The target was RlpA, a bacterial endolytic peptidoglycan transglycosylase. The binding site was formed largely by loops, with flanking strands and a short helical segment, and combined aromatic side chains with several arginines.

Target sequence: MSFLVACAAPNNQTDSAVEVTRTIYGAASWYGPKFQGQRTASGERFDKEKLTAAHPTLPFDTLVRVTNESNGKSVIVRINDRGPFAGKRIIDLSQRAAHIIGIMQSGVGPVKLDVLRETAI

Starting design, a helical minibinder of 81 residues: MSLEEKVEALKKKVEALKEAIEEEAEENADSDDAEQYKRELKKFDNPEEVLEIAEKIAEKLSQLEGDQELYEAFQKWAAEQ

Predicted complex (target, then binder):
Amino acid sequence: MSFLVACAAPNNQTDSAVEVTRTIYGAASWYGPKFQGQRTASGERFDKEKLTAAHPTLPFDTLVRVTNESNGKSVIVRINDRGPFAGKRIIDLSQRAAHIIGIMQSGVGPVKLDVLRETAI
Amino acid sequence: MSLEEKVEALKKKVEALKEAIEEEAEENADSDDAEQYKRELKKFDNPEEVLEIAEKIAEKLSQLEGDQELYEAFQKWAAEQ
Repeated sequence: MSFLVACAAPNNQTDSAVEVTRTIYGAASWYGPKFQGQRTASGERFDKEKLTAAHPTLPFDTLVRVTNESNGKSVIVRINDRGPFAGKRIIDLSQRAAHIIGIMQSGVGPVKLDVLRETAI
Repeated sequence: MSLEEKVEALKKKVEALKEAIEEEAEENADSDDAEQYKRELKKFDNPEEVLEIAEKIAEKLSQLEGDQELYEAFQKWAAEQ
């Protein structure tokens, strides 16, 4: 367990020298079962068991920490698809990512997105 | 909404996606991501790629927004292309 930084530190922790370049708030949803095996906008096949997500414009392979504002749970996903395309949703998660942050049963939840850029290695 | 109105709404969403990517590409023109955005934007010049983009949008709106009629309208329109 690395040391916890004293007061005045950002709420982000660095265990691999990552930088938060952008923070976005909104709603998250998750992919339904019929998308399994379909080609995403990046060309990668969607796999509900991988930690991936869709975002309208973030570059593919961007890492995003998604925090469920209702329960504080978070997960890091990799952008590999485009969307959402309507409403107030800002990200569509894989089933595994949605399970980790606890929005499977609700289908939707309020989230914070921290866009990450790795600065080491 | 009629079939034609639903297809027009779908085409507008395809154009909105293209425009959002164009804006992001301009904001990141000097980044390592610029080539990725250029490749994404080139897909909009290919009618087969545009149909695939439209289909994906319609599928997601059907599943995530409940707009099954939009997806059905897309399928009818696409069969005529």

All structures and effects on binding were computed, and none was measured experimentally. Each variant was compared with its parent sequence, the best design up to that point.

The first variant changed binder tyrosine 37 to phenylalanine, glutamate 40 to glutamine and isoleucine 57 to methionine. In silico, its affinity declined sharply, and no reliable complex emerged. In the parent, Tyr37 had hydrogen-bonded to the backbone of target Thr57, Glu40 had formed a salt bridge with target Arg82, and Ile57 had touched target Phe85. Losing the hydroxyl or the charge may have mattered, but neither was isolated.

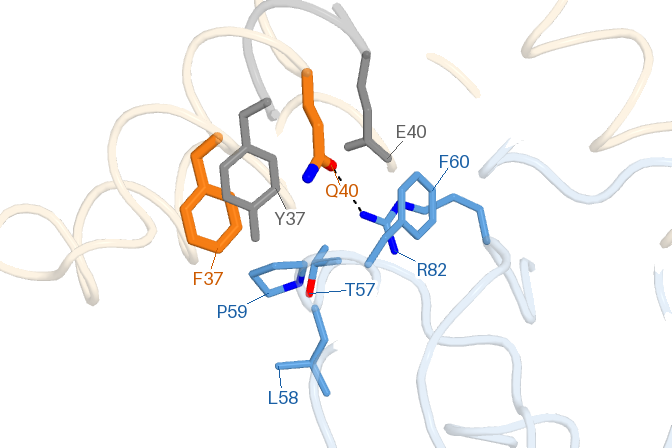
Tyrosine 37 to phenylalanine and glutamate 40 to glutamine near target Thr57 and Arg82, with old side chains gray, new ones orange and target residues blue. Throughout, dashed lines are the polar contacts of just the one model drawn; some don't hold up in repeat predictions, and the text doesn't count them.

The next variant combined glutamate 24 to lysine, glutamate 59 to aspartate and leucine 64 to methionine. Benchmarked against the parent sequence, it ranked far higher for predicted binding and became the new parent. In the third helix, Met64 rested against target Arg89 and Asp92, which leucine had only grazed, and Asp59 exchanged a contact with target Phe35 for a salt bridge to target Lys34. In the first helix, Lys24 gave up a salt bridge with target Arg22 and placed a like charge beside it. The longer, flexible methionine plausibly fitted better, although credit could not be divided among the mutations.

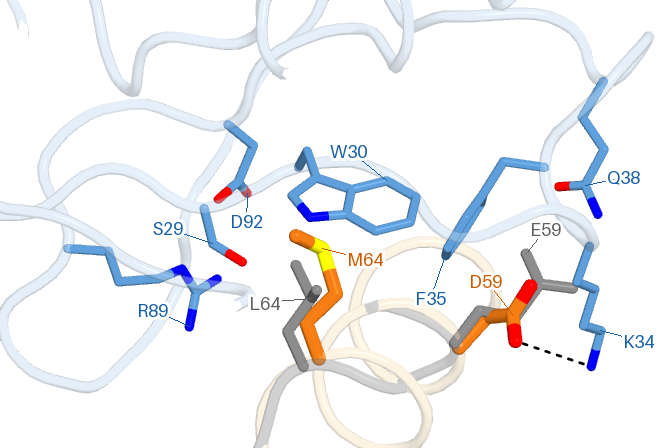
Leucine 64 to methionine and glutamate 59 to aspartate, with target Lys34, Phe35, Arg89 and Asp92.

Introduced into this parent, glutamate 65 to aspartate produced a predicted gain in binding and was retained. Both acids formed a salt bridge with target Arg89, so the contacts did not explain the gain. The shorter side chain may have paired with less loss of flexibility.

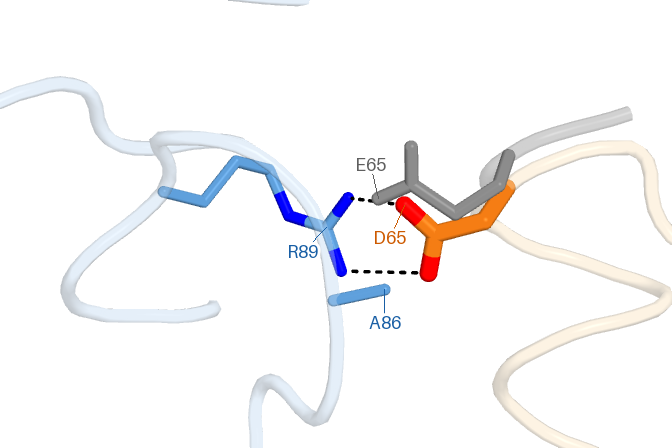
Glutamate 65 to aspartate beside target Ala86 and Arg89.

With lysine 13 to leucine, glutamate 40 to phenylalanine and glutamine 63 to asparagine, computed affinity fell steeply, and the binder could not be placed reliably. The mutations removed the groups through which Lys13 had bonded to the backbone of target Phe85 and Glu40 had paired with target Arg82. They also shortened the side chain lying against target Lys34 and Phe35. Any of these could have contributed.

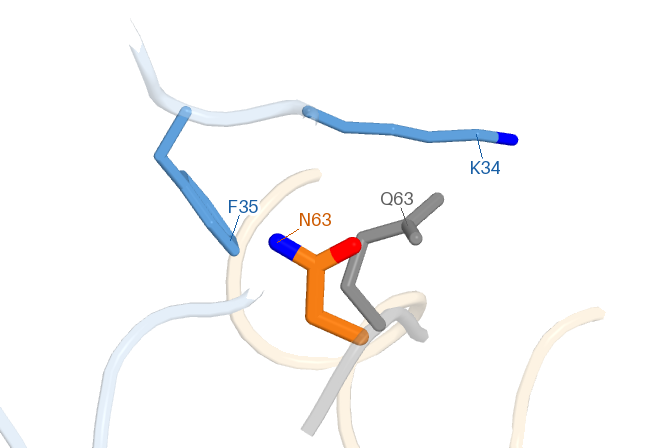
Glutamine 63 to asparagine, overlaid on the parent's pose, with target Lys34 and Phe35.

Lysine 24 to histidine ranked far below the parent for predicted binding. Histidine kept the contact with target Thr57 and relieved the like-charge pairing with target Arg22, so the contacts did not account for the decline.

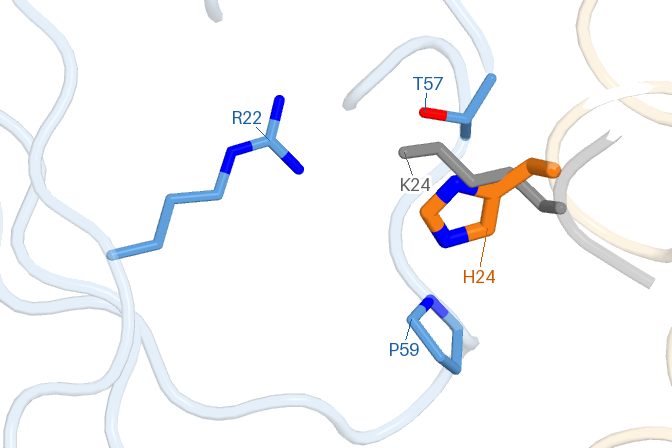
Lysine 24 to histidine near target Arg22, Thr57 and Pro59.

Together, lysine 24 to glutamate and glutamate 40 to glutamine produced a large predicted loss in binding. Glu24 restored the salt bridge with target Arg22, while Gln40 reduced the bridge with target Arg82 to a hydrogen bond. Binder Leu17 and Ile21 also lost their contacts with target Arg82 and Thr57, respectively. Regaining the Arg22 pair was evidently not enough to offset the other changes.

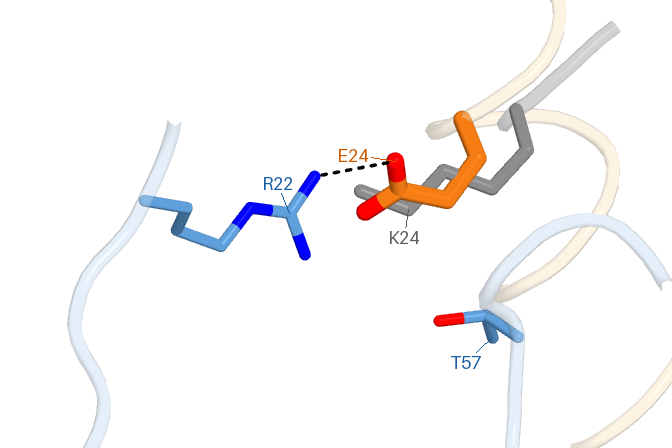
Lysine 24 to glutamate beside target Arg22 and Thr57.

For lysine 13 to tryptophan, modelled affinity dropped markedly, and no dependable binding geometry was found. Lysine had donated a hydrogen bond to the backbone of target Phe85. A bulky, rigid ring may have been hard to accommodate beside that loop.

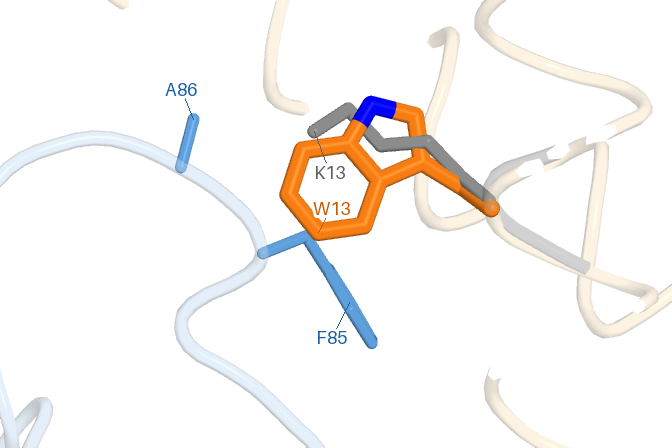
Lysine 13 to tryptophan, overlaid on the parent's pose, with target Phe85 and Ala86.

A variant carrying lysine 24 to arginine, glutamate 52 to aspartate and lysine 60 to alanine ranked far lower for predicted binding, with no credible complex. Binder Lys60 had lain against target Tyr31, Phe35 and Phe85, hydrogen-bonded to Tyr31 and the Arg82 backbone, and paired with Asp81. Alanine could supply neither the long chain nor the charge, making it the likeliest cause. However, the changes facing target Arg22 and Arg39, at positions 24 and 52, could not be excluded.

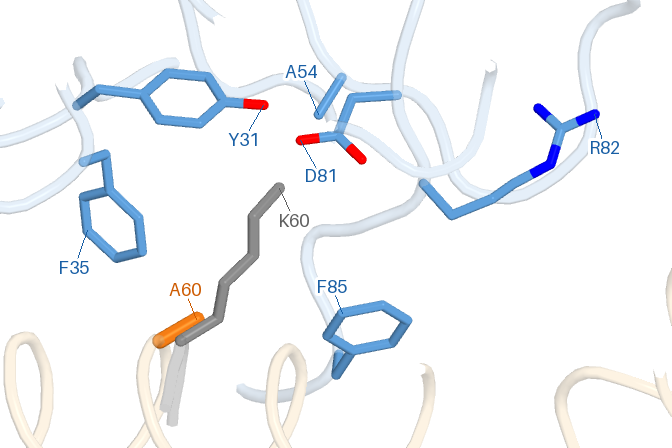
Lysine 60 to alanine, overlaid on the parent's pose, with target Tyr31, Phe35, Asp81 and Phe85.

Introducing tyrosine 37 to glutamine, glutamate 52 to serine and isoleucine 57 to glutamate caused a large computed loss in binding and left the binder's placement uncertain. The variant removed the ring lying on target Pro59 and the acid paired with target Arg39. It also put a charge where isoleucine had met target Phe85, probably a poor match for an aromatic surface.

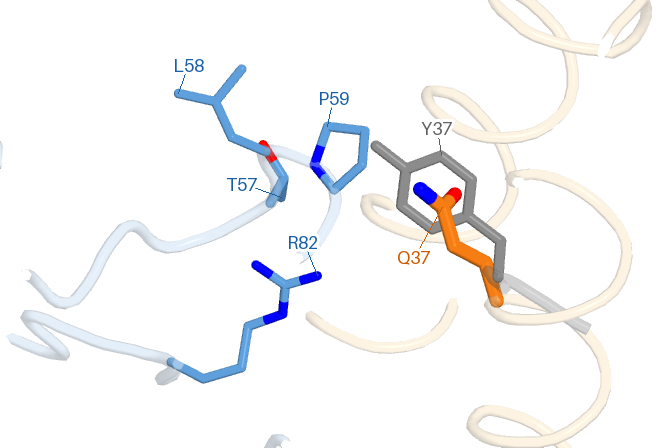
Tyrosine 37 to glutamine, overlaid on the parent's pose, with target Thr57, Leu58 and Pro59.

In silico, glutamine 36 to tyrosine, in the second helix, lowered affinity substantially. Tyrosine still touched target Pro59 and Phe60, but hydrogen-bonded to Arg82 instead of the Phe60 backbone. Binder Leu17, Ile21 and Glu40 each lost a contact, suggesting that the ring disturbed the surrounding fit.

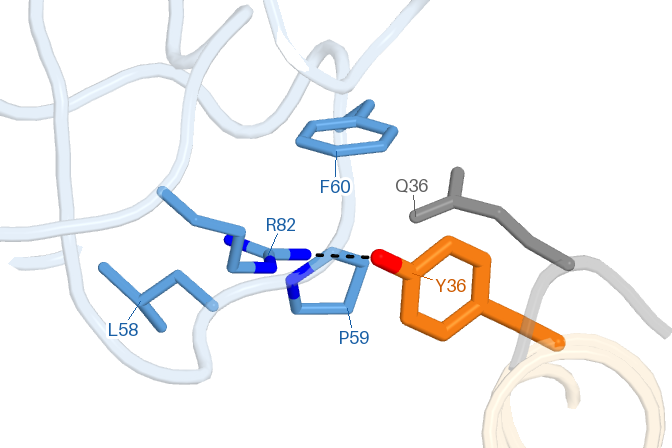
Glutamine 36 to tyrosine among target Pro59, Phe60 and Arg82.

Aspartate 33 to histidine with glutamine 36 to lysine ranked well below the parent in predicted binding. His33 stayed against target Pro59. Lys36 gained a salt bridge with target Asp61 but lost the contacts with Pro59 and Phe60, including the backbone hydrogen bond, and binder Glu52 lost its bridge to target Arg39. The new charge pair apparently did not compensate.

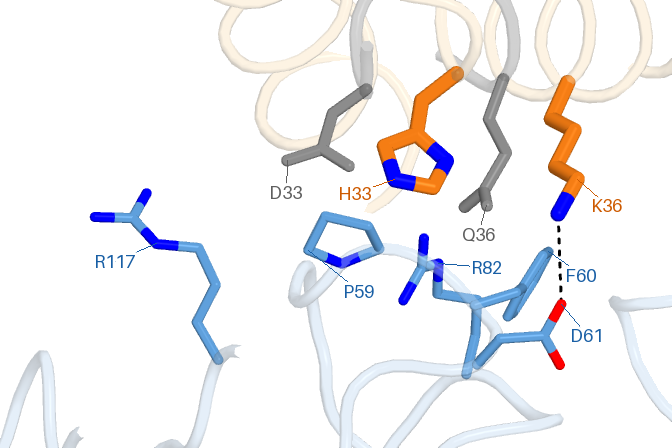
Glutamine 36 to lysine and aspartate 33 to histidine, with target Pro59, Phe60 and Asp61.

Glutamine 36 to leucine, isoleucine 57 to leucine and aspartate 65 to glutamate together produced a large predicted loss, and no trustworthy complex was obtained. Leu36 could not hydrogen-bond to the backbone of target Phe60, Leu57 reshaped the side chain facing target Phe85, and Glu65 undid an earlier gain. The result was consistent with a role for the Gln36 amide, without isolating it.

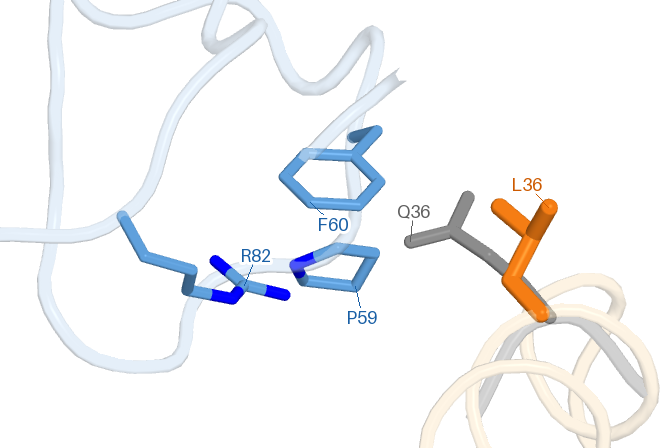
Glutamine 36 to leucine, overlaid on the parent's pose, with target Pro59, Phe60 and Arg82.

With isoleucine 21 to phenylalanine, aspartate 33 to glutamate and isoleucine 57 to proline, computed affinity declined greatly, and the binding mode was unresolved. The original residues had touched target Thr57, Pro59 and Phe85, respectively. Proline probably distorted the third helix, although the larger residues at 21 and 33 may also have interfered.

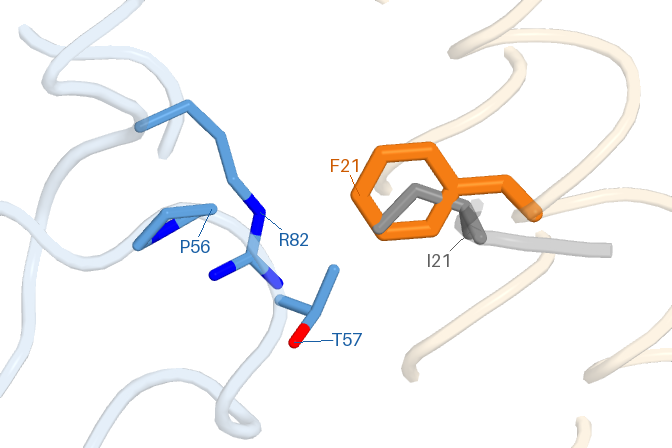
Isoleucine 21 to phenylalanine, overlaid on the parent's pose, with target Pro56, Thr57 and Arg82.

Leucine 61 to phenylalanine ranked about equally with the parent for predicted binding and was not adopted. Both residues contacted target Phe85 and Ala86, so either hydrophobic shape appeared acceptable. The Lys13 hydrogen bond and the contact between binder Leu17 and target Arg82 disappeared without a net penalty.

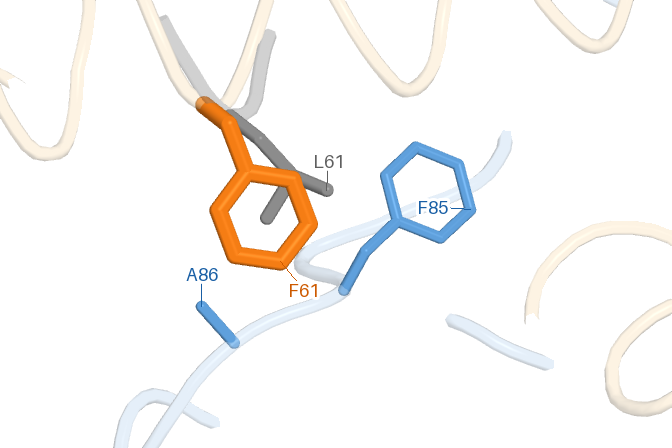
Leucine 61 to phenylalanine against target Phe85 and Ala86.

Introduced together, lysine 43 to arginine and lysine 56 to leucine produced a predicted gain in binding, and both were carried forward. Arg43 kept a hydrogen bond to the backbone of target Ala41, despite lying near the like-charged Arg39. Leu56 traded a hydrogen bond to the Arg39 backbone for contacts with target Thr40, Ala41 and Phe85. Binder Gln36 and Tyr37 also reached target Asp61 and Leu58, respectively, while the Lys13 bond was lost. Added nonpolar burial was a plausible explanation, although neither mutation was tested alone.

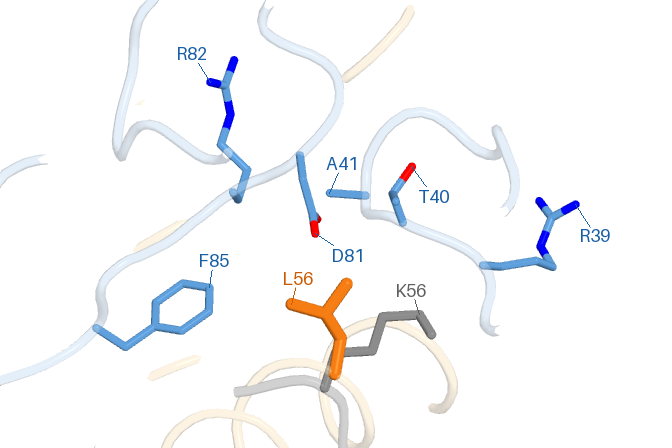
Lysine 56 to leucine among target Thr40, Ala41 and Phe85.

For lysine 60 to arginine, modelled affinity was on par with the parent, which was kept. Arginine reproduced lysine's aromatic contacts, hydrogen bonds and salt bridge with target Asp81, suggesting that either long cation suited the position. A few contacts by binder Gln36, Tyr37 and Gln63 were lost.

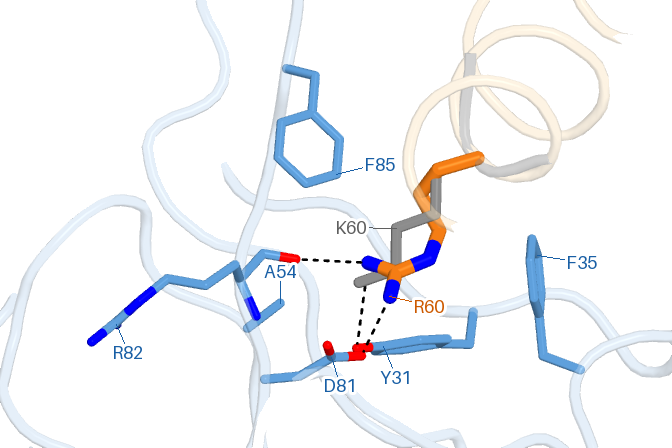
Lysine 60 to arginine, with target Tyr31, Phe35, Asp81, Arg82 and Phe85.

The best design carried Lys24, Arg43, Leu56, Asp59, Met64 and Asp65. It ranked far above the starting design for predicted binding, with a confidently modelled interface. In that model, Asp59 lay against target Phe35 rather than pairing with Lys34, and Met64 touched target Phe35 and Asp92.

Final sequence: MSLEEKVEALKKKVEALKEAIEEKAEENADSDDAEQYKRELKRFDNPEEVLEIAELIADKLSQMDGDQELYEAFQKWAAEQ

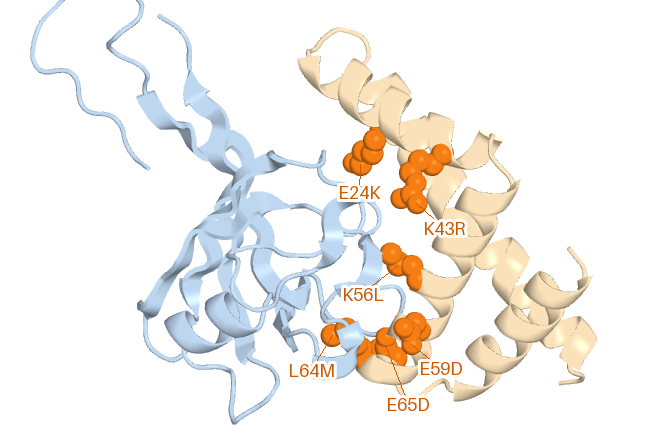
The final complex, with the target pale blue, the binder pale orange and the mutated side chains as orange spheres.

Overall, the predictions favored a long cation at binder position 60, reaching past the target's aromatic residues to Asp81. Around it they favored nonpolar side chains at 56, 57 and 61 against target Phe85, and methionine at 64. Along the target loop from Thr57 to Asp61, they favored Gln36 and Tyr37, which hydrogen-bonded to its backbone. Acids at 40, 52 and 65 met target Arg82, Arg39 and Arg89, with aspartate preferred at 65, while lysine was favored at 24 despite the nearby target Arg22. Tryptophan at 13, histidine at 24 and tyrosine at 36 were each disfavored alone. Removing the acid at 40, replacing Tyr37 or Ile57, and truncating Lys60 were disfavored only in combinations, which made them less certain changes to avoid.